Side-chain requirements of a minibinder directed at a Clostridium DUF6171 family protein

The site considered here, on a DUF6171 family protein from Clostridium, posed a problem of mixed chemistry. A cysteine-rich loop presented backbone polar groups beside hydrophobic side chains, and a neighboring helix displayed tyrosines among charged residues. Covering nonpolar surface generally favors association, but polar groups stripped of water in the process need new partners.

The target sequence was: MDSSCKRCLIQDSINNKYYKTVLEYINSLDASIKTDDTTYKLRLSLCKECDFLINGICNQCGCFVEIRACKKDNYCPNINSKW

The starting minibinder, of 94 residues, was: SEKEKKEELKKIIDEYLENFKKLKKTKSKKERAKYRKKLRKIRFRIKQYIFKYLPDDEDLRKKLVRLMGSKGFTPDGSDEEQEEVAIQLKKLLN

In silico complex, binder last:
């Protein structure tokens, strides 16, 4: 059964074809716009606590959170901002 | 089939673009906000659909991820940028 995974990142799905594509896209981004690894991991852990995260996509920002969270100038647009 | 999945996705994108036409014609700030909320929900549906029915073509997957991850297809994008990305997404499916 192909069901939605709540509070799951794309990287949590070993068989998801998008995982490799998203990782390659993130790696192609200019290092100057990316945040440090500690901040990135903290942002992702906070997204995983949010009910709006479904299949690695936030229902509020409409973003792949793994892409949005890696950019240092981005923010969580939730009313109760997670980060 | 992948052709059927692309046609279904194009219909969702068309629904998105039709709501942009209505937004452009609407003068009331209250009503414009309702259309923007609807557009946000349709953007989410588009991304979920692409994620669940991922095309087998790796080059197309890369192009779709680039467009869906762009600032223009997020709440940070202007109305013009959000519409333009949706047009580009539809063109990729032809």
């Amino acid at each position: 059964m192909d069901s939605s995974c709540k509070r799951c990142l794309i990287q949590d799905s070993i068989n998801n074809k998008y995982y490799k594509t998203v990782l390659e896209y993130i790696n192609s981004l200019d290092a100057s716009i990316k945040t440090d690894d500690t901040t990135y991991k903290l942002r992702l852990s906070l997204c995983k606590e949010c009910d709006f995260l479904i299949n690695g996509i936030c229902n509020q920002c409409g973003c792949f959170v793994e892409i949005r969270a890696c950019k240092k100038d981005n923010y969580c647009p939730n009313i109760n901002s997670k980060w | 089939s992948e052709k059927e999945k692309k046609e279904e996705l194009k219909k969702i994108i068309d629904e998105y673009l039709e709501n942009f036409k209505k937004l452009k014609k609407t003068k009331s700030k209250k009503e414009r906000a309702k259309y923007r909320k609807k557009l946000r929900k349709i953007r989410f549906r588009i991304k979920q659909y692409i994620f669940k029915y991922l095309p087998d073509d790796e080059d197309l997957r890369k192009k779709l991820v680039r467009l869906m991850g762009s600032k223009g297809f997020t709440p940070d994008g202007s109305d013009e940028e959000q519409e333009e990305v949706a047009i580009q997404l539809k063109k990729l499916l032809n």

All structures and outcomes described here were computed, and none was measured experimentally. In the starting model, the binder's second helix lay across the target loop spanning I54 to F64 and reached target Y18. Its third helix met the target helix bearing Y18, T21, V22 and Y25, and the following binder loop contacted target C61, C63, R68 and Y75. Each candidate was made from, and compared with, the best design so far, termed the current lead.

(1) Modeling suggested that, upon F51I, the binder gained affinity for the target. The phenylalanine, in the second helix, had rested against target I10, N16, Y18 and N55. Isoleucine kept Y18 and N55, reached target I57 and F64, and formed a backbone hydrogen bond to N16, although binder L54 lost contact with Y18. The smaller, branched side chain probably fitted this hydrophobic patch better. This candidate became the current lead.

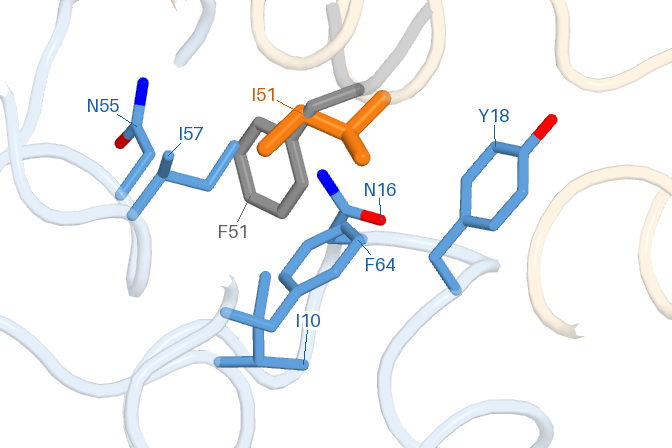
F51I is shown with the old side chain in gray, the new one in orange, and target I10, N16, Y18, N55, I57 and F64 in blue. Only one of the repeated predictions is pictured each time, with dashes for its possible hydrogen bonds; only those that persist from model to model count as bonds in the text.

(2) The R43V candidate was predicted to bind about as strongly as the current lead. Arginine at this second-helix position had only grazed target C61, and valine did no more at target G62. In this pose there was apparently little to lose, and R43 was retained.

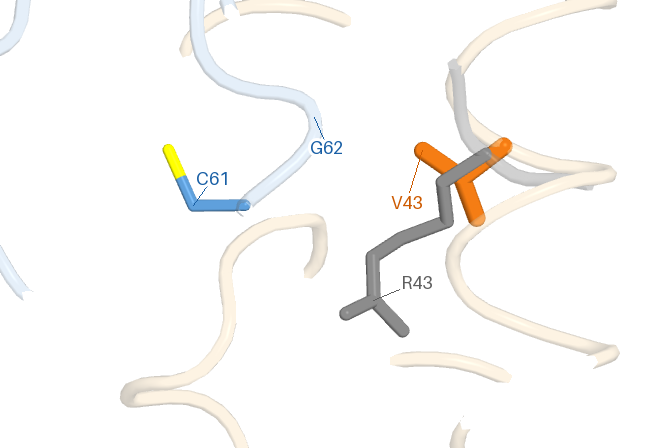
R43V is shown beside target C61 and G62.

(3) For R61Y, in the third helix, the modeled interface bound less well. Both side chains lay against target K17 and Y18, so the contacts did not explain the loss. A rigid ring may have suited this surface less than a flexible arginine, and the change was dropped.

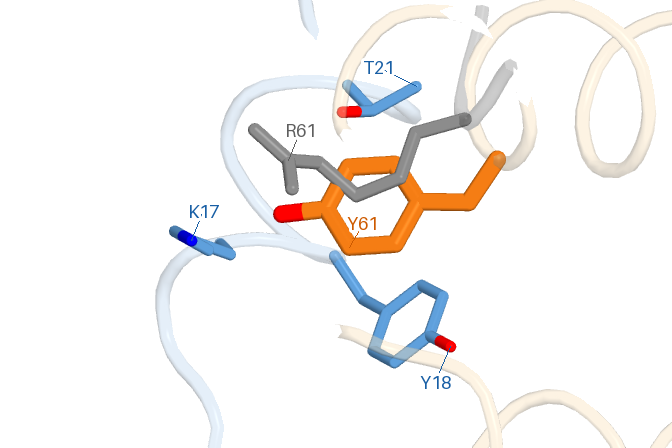
R61Y is shown with target K17, Y18 and T21.

(4) The computed effect of M68Q was a large increase in binding. Methionine, in the third helix, had leaned on target F64, whereas glutamine hydrogen-bonded to target Y25 and touched C63 and I67. The binder also shifted, bringing its R40 against target Q60 and C61 and its R43 into a hydrogen bond with the C61 backbone, while binder Q48, I50 and I51 gave up some packing. The gain plausibly came both from an amide able to pair with a tyrosine hydroxyl and from closer engagement of the cysteine-rich loop. M68Q was carried forward.

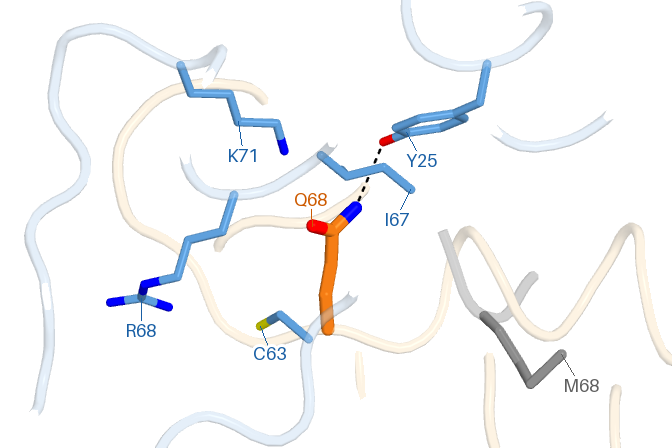
M68Q is shown with the old binder laid onto the new pose, near target Y25, C63, I67, R68 and K71.

(5) With I50V, predicted binding stayed essentially where it was. Both residues made only marginal contact with target Y18 from the second helix, which may explain why removing one carbon mattered little. Binder K47 parted from target C63, and binder F73 from target I33, at no evident cost. The current lead stood.

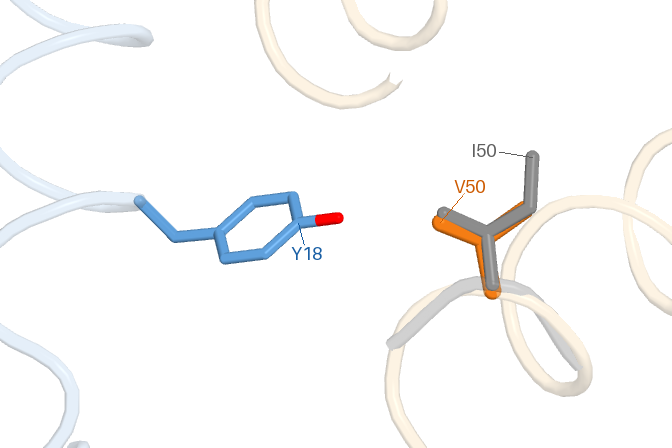
I50V is shown next to target Y18.

(6) According to the model, binding after I51V moved downward relative to the current lead. Valine still met target Y18 and F64, but the pose changed, and binder R40 exchanged its hold on target Q60 and C61 for a hydrogen bond to the N59 backbone. New contacts, including a salt bridge from binder D56 to target K17, did not compensate. Valine may have been too short to fill the patch without moving the binder, and isoleucine was kept.

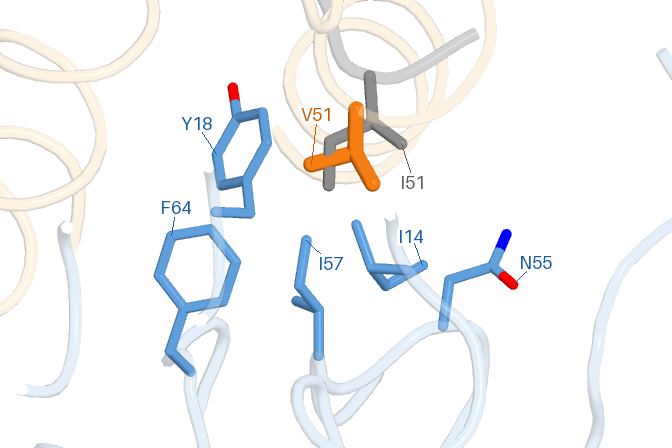
I51V is shown among target I14, Y18, N55, I57 and F64.

(7) Modeling indicated that, upon F44Q, the binder lost a great deal of affinity. From the second helix, the phenylalanine had covered target I54, I57, C58 and N59, of which glutamine retained only N59. The binder settled differently, and its R40 left target Q60 and C61. An amide was presumably a poor substitute for a broad nonpolar ring over the target's isoleucines. The change was rejected.

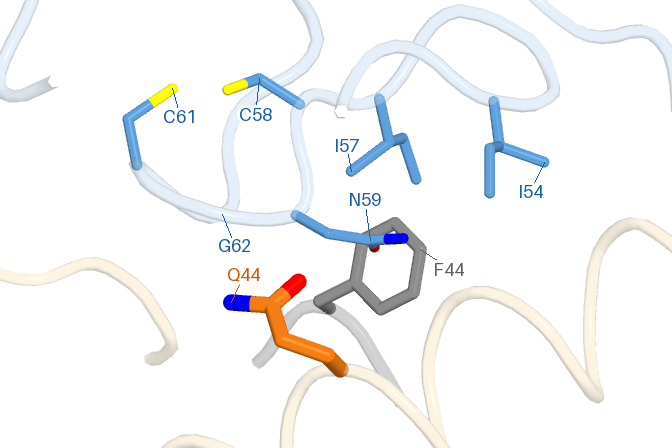
F44Q is shown against target I54, I57, C58, N59, C61 and G62.

(8) The L64F+L67R candidate was expected to bind less strongly than the current lead. In the third helix, the new phenylalanine touched target Y18 and F64 just as leucine had, while arginine replaced a faint contact with target G62 and found no stable partner. The pose moved, and binder R40 again lost target Q60 and C61, despite new polar contacts elsewhere. The effects of added bulk and added charge could not be separated, and neither change was kept.

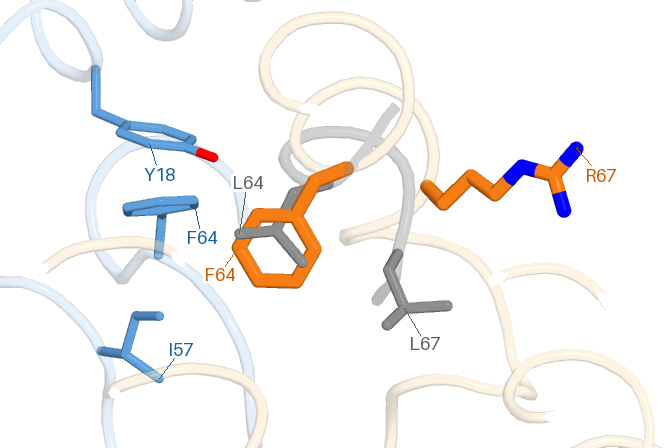
L64F+L67R is shown with target Y18, I57 and F64.

(9) For K47N+P55G, the interface was predicted to bind better. Lysine, in the second helix, had stretched along target I57, G62, C63 and F64; asparagine kept I57 and F64 and hydrogen-bonded to the G62 backbone. Binder position 55, in the loop after that helix, remained at the fringe of target Y18. As the pose adjusted, binder Q48 and I50 regained target I57 and Y18, respectively, and the backbone of binder I51 bonded to target N15, although binder R40, R43 and L64 lost some contact. The short amide, a more flexible loop, or both could have been responsible. Both changes entered the current lead.

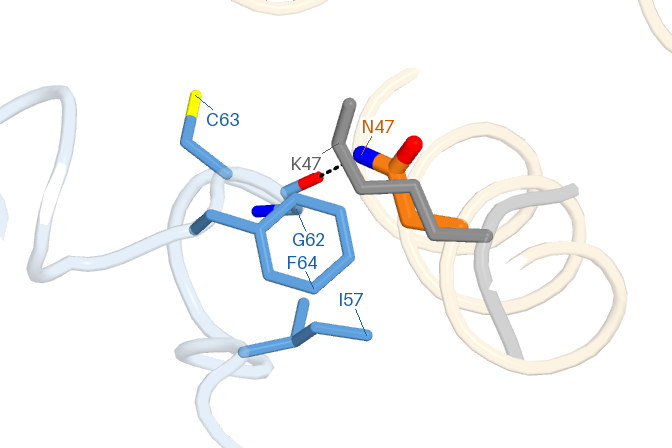
K47N is shown with target I57, G62, C63 and F64.

(10) The computed effect of Q48S on binding was negligible. This second-helix glutamine had hydrogen-bonded to target N55 and the I54 backbone and lain against I57, whereas serine scarcely reached I57. Binder I51 gained target I10, and binder F44 lost target C58. The missing hydrogen bonds may have been worth little more than those that water could supply. Q48 remained.

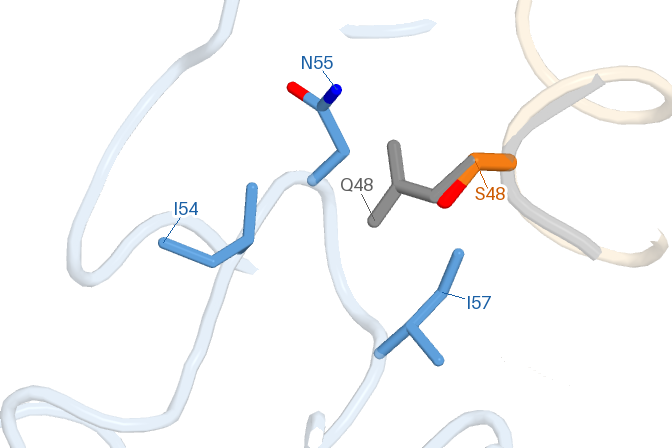
Q48S is shown beside target I54, N55 and I57.

(11) With F44K, predicted binding went down. Lysine touched target I57 and hydrogen-bonded to N59, but surrendered the ring's contacts with I54, C58 and G62. Binder R40 and Q48 also lost hydrogen bonds to the target backbone. As with glutamine, a narrow, polar-tipped side chain seemed unable to replace the aromatic surface, and F44 was retained.

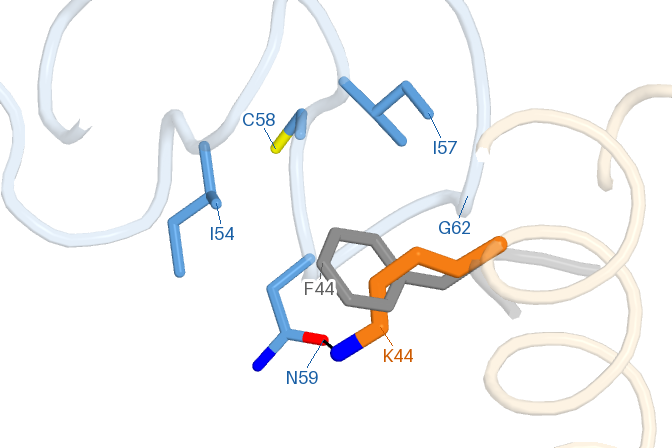
F44K is shown against target I54, I57, C58, N59 and G62.

(12) In the model, binding after T74A moved neither up nor down appreciably. Threonine, in the loop beyond the third helix, had sat against target C63, and alanine only brushed target C63 and R68. The hydrogen bond from binder D76 to target Y75 also disappeared, suggesting that these peripheral contacts contributed little. The change was not adopted.

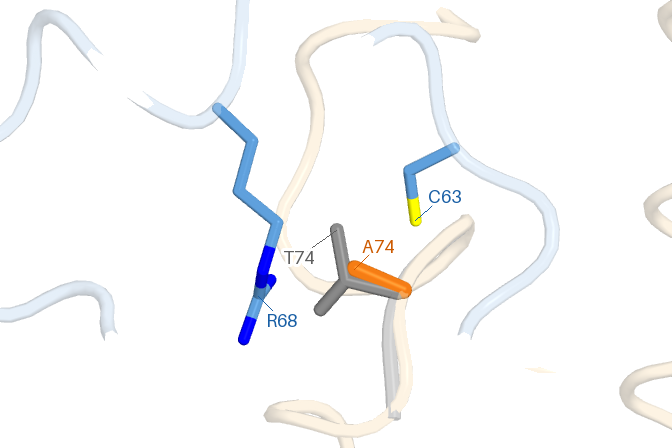
T74A is shown near target C63 and R68.

(13) Modeling suggested that, upon N47E, the binder's affinity fell sharply. Glutamate lay against target I57 and G62 but lacked asparagine's hydrogen bond to the G62 backbone and its contact with target F64. Binder R40 and R43 lost their bonds to the same loop's backbone. An amide can donate a hydrogen bond to a carbonyl and a carboxylate cannot, so the change probably left a partly buried charge without a partner. N47 was kept.

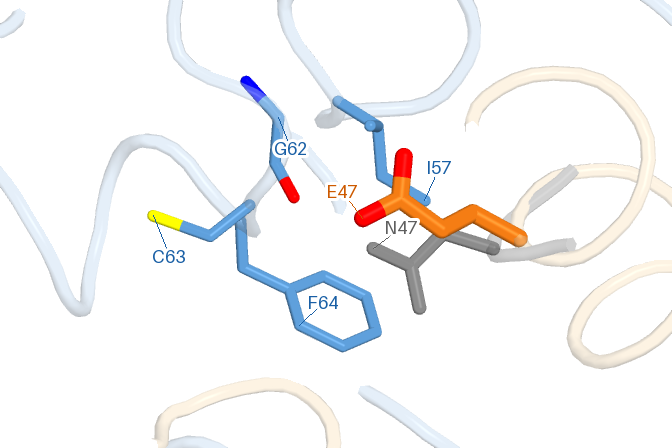
N47E is shown with target I57, G62, C63 and F64.

(14) The Q68R candidate was predicted to bind far less strongly than the current lead. By this stage the glutamine hydrogen-bonded to target Y18 and was nestled against Y18 and F64. Arginine kept only F64, and binder N47 and I51 both lost contact with that ring. The longer, charged side chain may have disrupted this cluster. Together with the earlier methionine, this result pointed to a preference for a neutral, polar residue, and Q68 stayed.

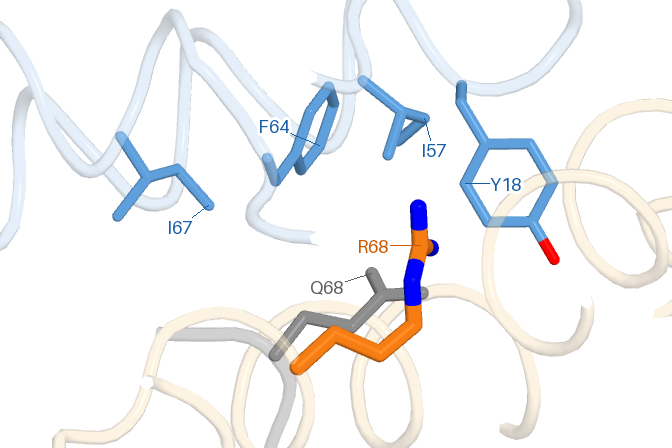
Q68R is shown among target Y18, I57, F64 and I67.

(15) For I50M+R66N, the computed interface bound more weakly. Isoleucine had been seated against target Y18, which methionine hardly reached. At binder position 66, in the third helix, both residues merely skirted target Y25. Modest new packing by binder Q48 and I51 did not offset the loss. Looser contact with Y18 was a possible cause, but neither change was tested alone, and both were discarded.

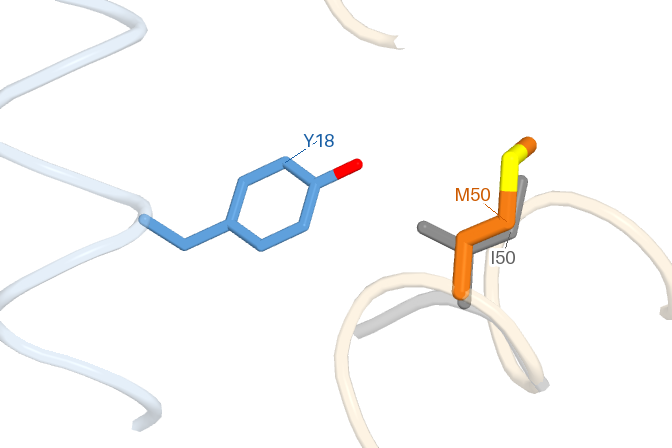
I50M is shown next to target Y18.

(16) The predicted effect of I51M was a decrease in binding. Methionine kept target Y18 and F64 and added I10 and N55, but the packing and backbone hydrogen bond with target N15 were lost. Binder Q68 no longer rested on target Y18, and binder D76 lost its bond to target Y75. With phenylalanine and valine also inferior, the position appeared to favor both the size and the branching of isoleucine, which was retained.

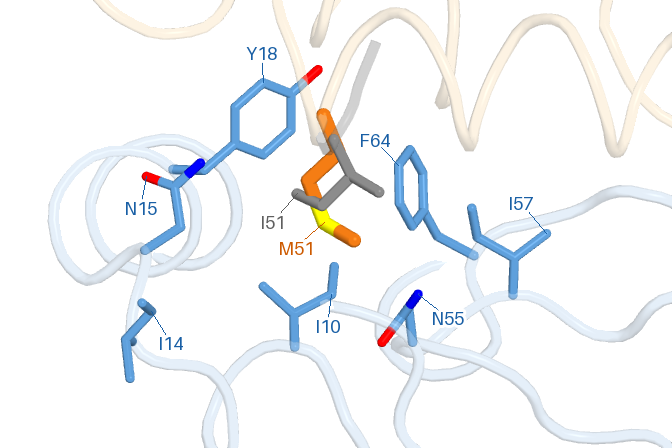
I51M is shown among target I10, I14, N15, Y18, N55, I57 and F64.

(17) With R43K+F44L, modeled binding declined. Lysine reproduced the arginine's hydrogen bond to the target C61 backbone and its contact with G62. Leucine held target I57, N59 and G62 but fell short of I54 and C58, while binder P75 gained target R68. Reduced coverage at position 44 was the likelier cause, in line with the other replacements there, although the pairing left this unproven. Neither change was carried forward.

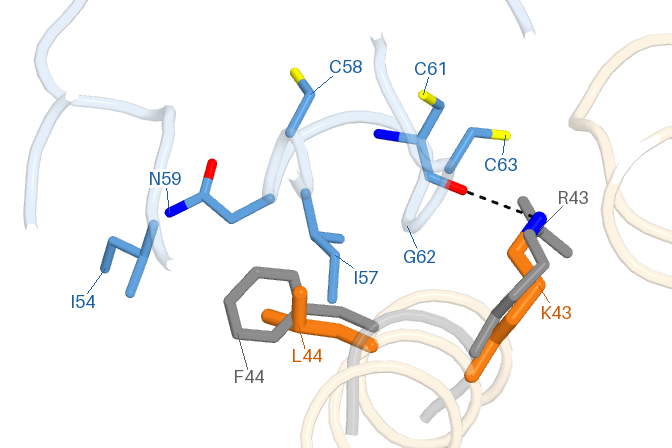
R43K+F44L is shown with target I54, I57, C58, N59, C61, G62 and C63.

The best design overall was candidate 9, which carried K47N+F51I+P55G+M68Q. It was predicted to bind far better than the starting design, and its interface was modeled with confidence.

Its sequence was: SEKEKKEELKKIIDEYLENFKKLKKTKSKKERAKYRKKLRKIRFRINQYIIKYLGDDEDLRKKLVRLQGSKGFTPDGSDEEQEEVAIQLKKLLN

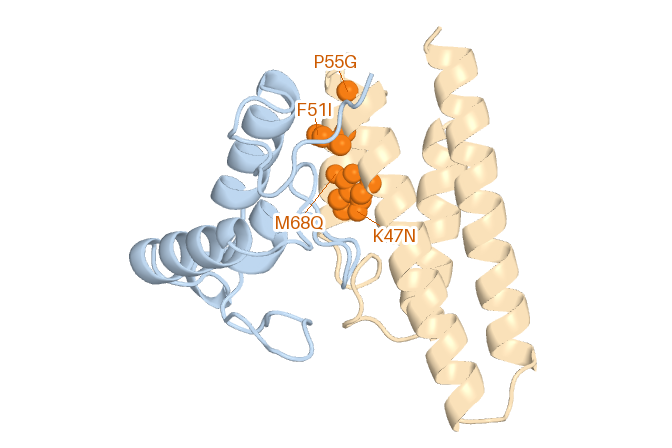
The whole final complex is shown with the target in pale blue, the binder in pale orange, and the side chains that differ from the start as orange spheres.

Taken together, the predictions favored an interface carried by binder positions 44, 47, 51 and 68. The nonpolar anchors were phenylalanine at 44, spread over the target loop around I54 and I57, and isoleucine at 51, fitted against target Y18 and F64. Neutral amides supplied the polar complement, with asparagine at 47 bonding to the backbone of target G62 and glutamine at 68 to a target tyrosine. The advantage of asparagine over lysine was seen only alongside glycine at binder position 55. Arginine was preferred to tyrosine at binder position 61, and several weaker candidates had lost the hold of binder R40 on the cysteine-rich loop, suggesting that this contact was worth preserving.

The predictions disfavored polar or smaller residues at binder position 44, a negative charge at 47, arginine at 68, and shorter, unbranched or aromatic side chains at 51, as well as the pairs L64F+L67R and I50M+R66N. Smaller residues were tolerated without benefit at binder positions 48 and 74, and at 43 and 50 in poses where those residues had little contact with the target.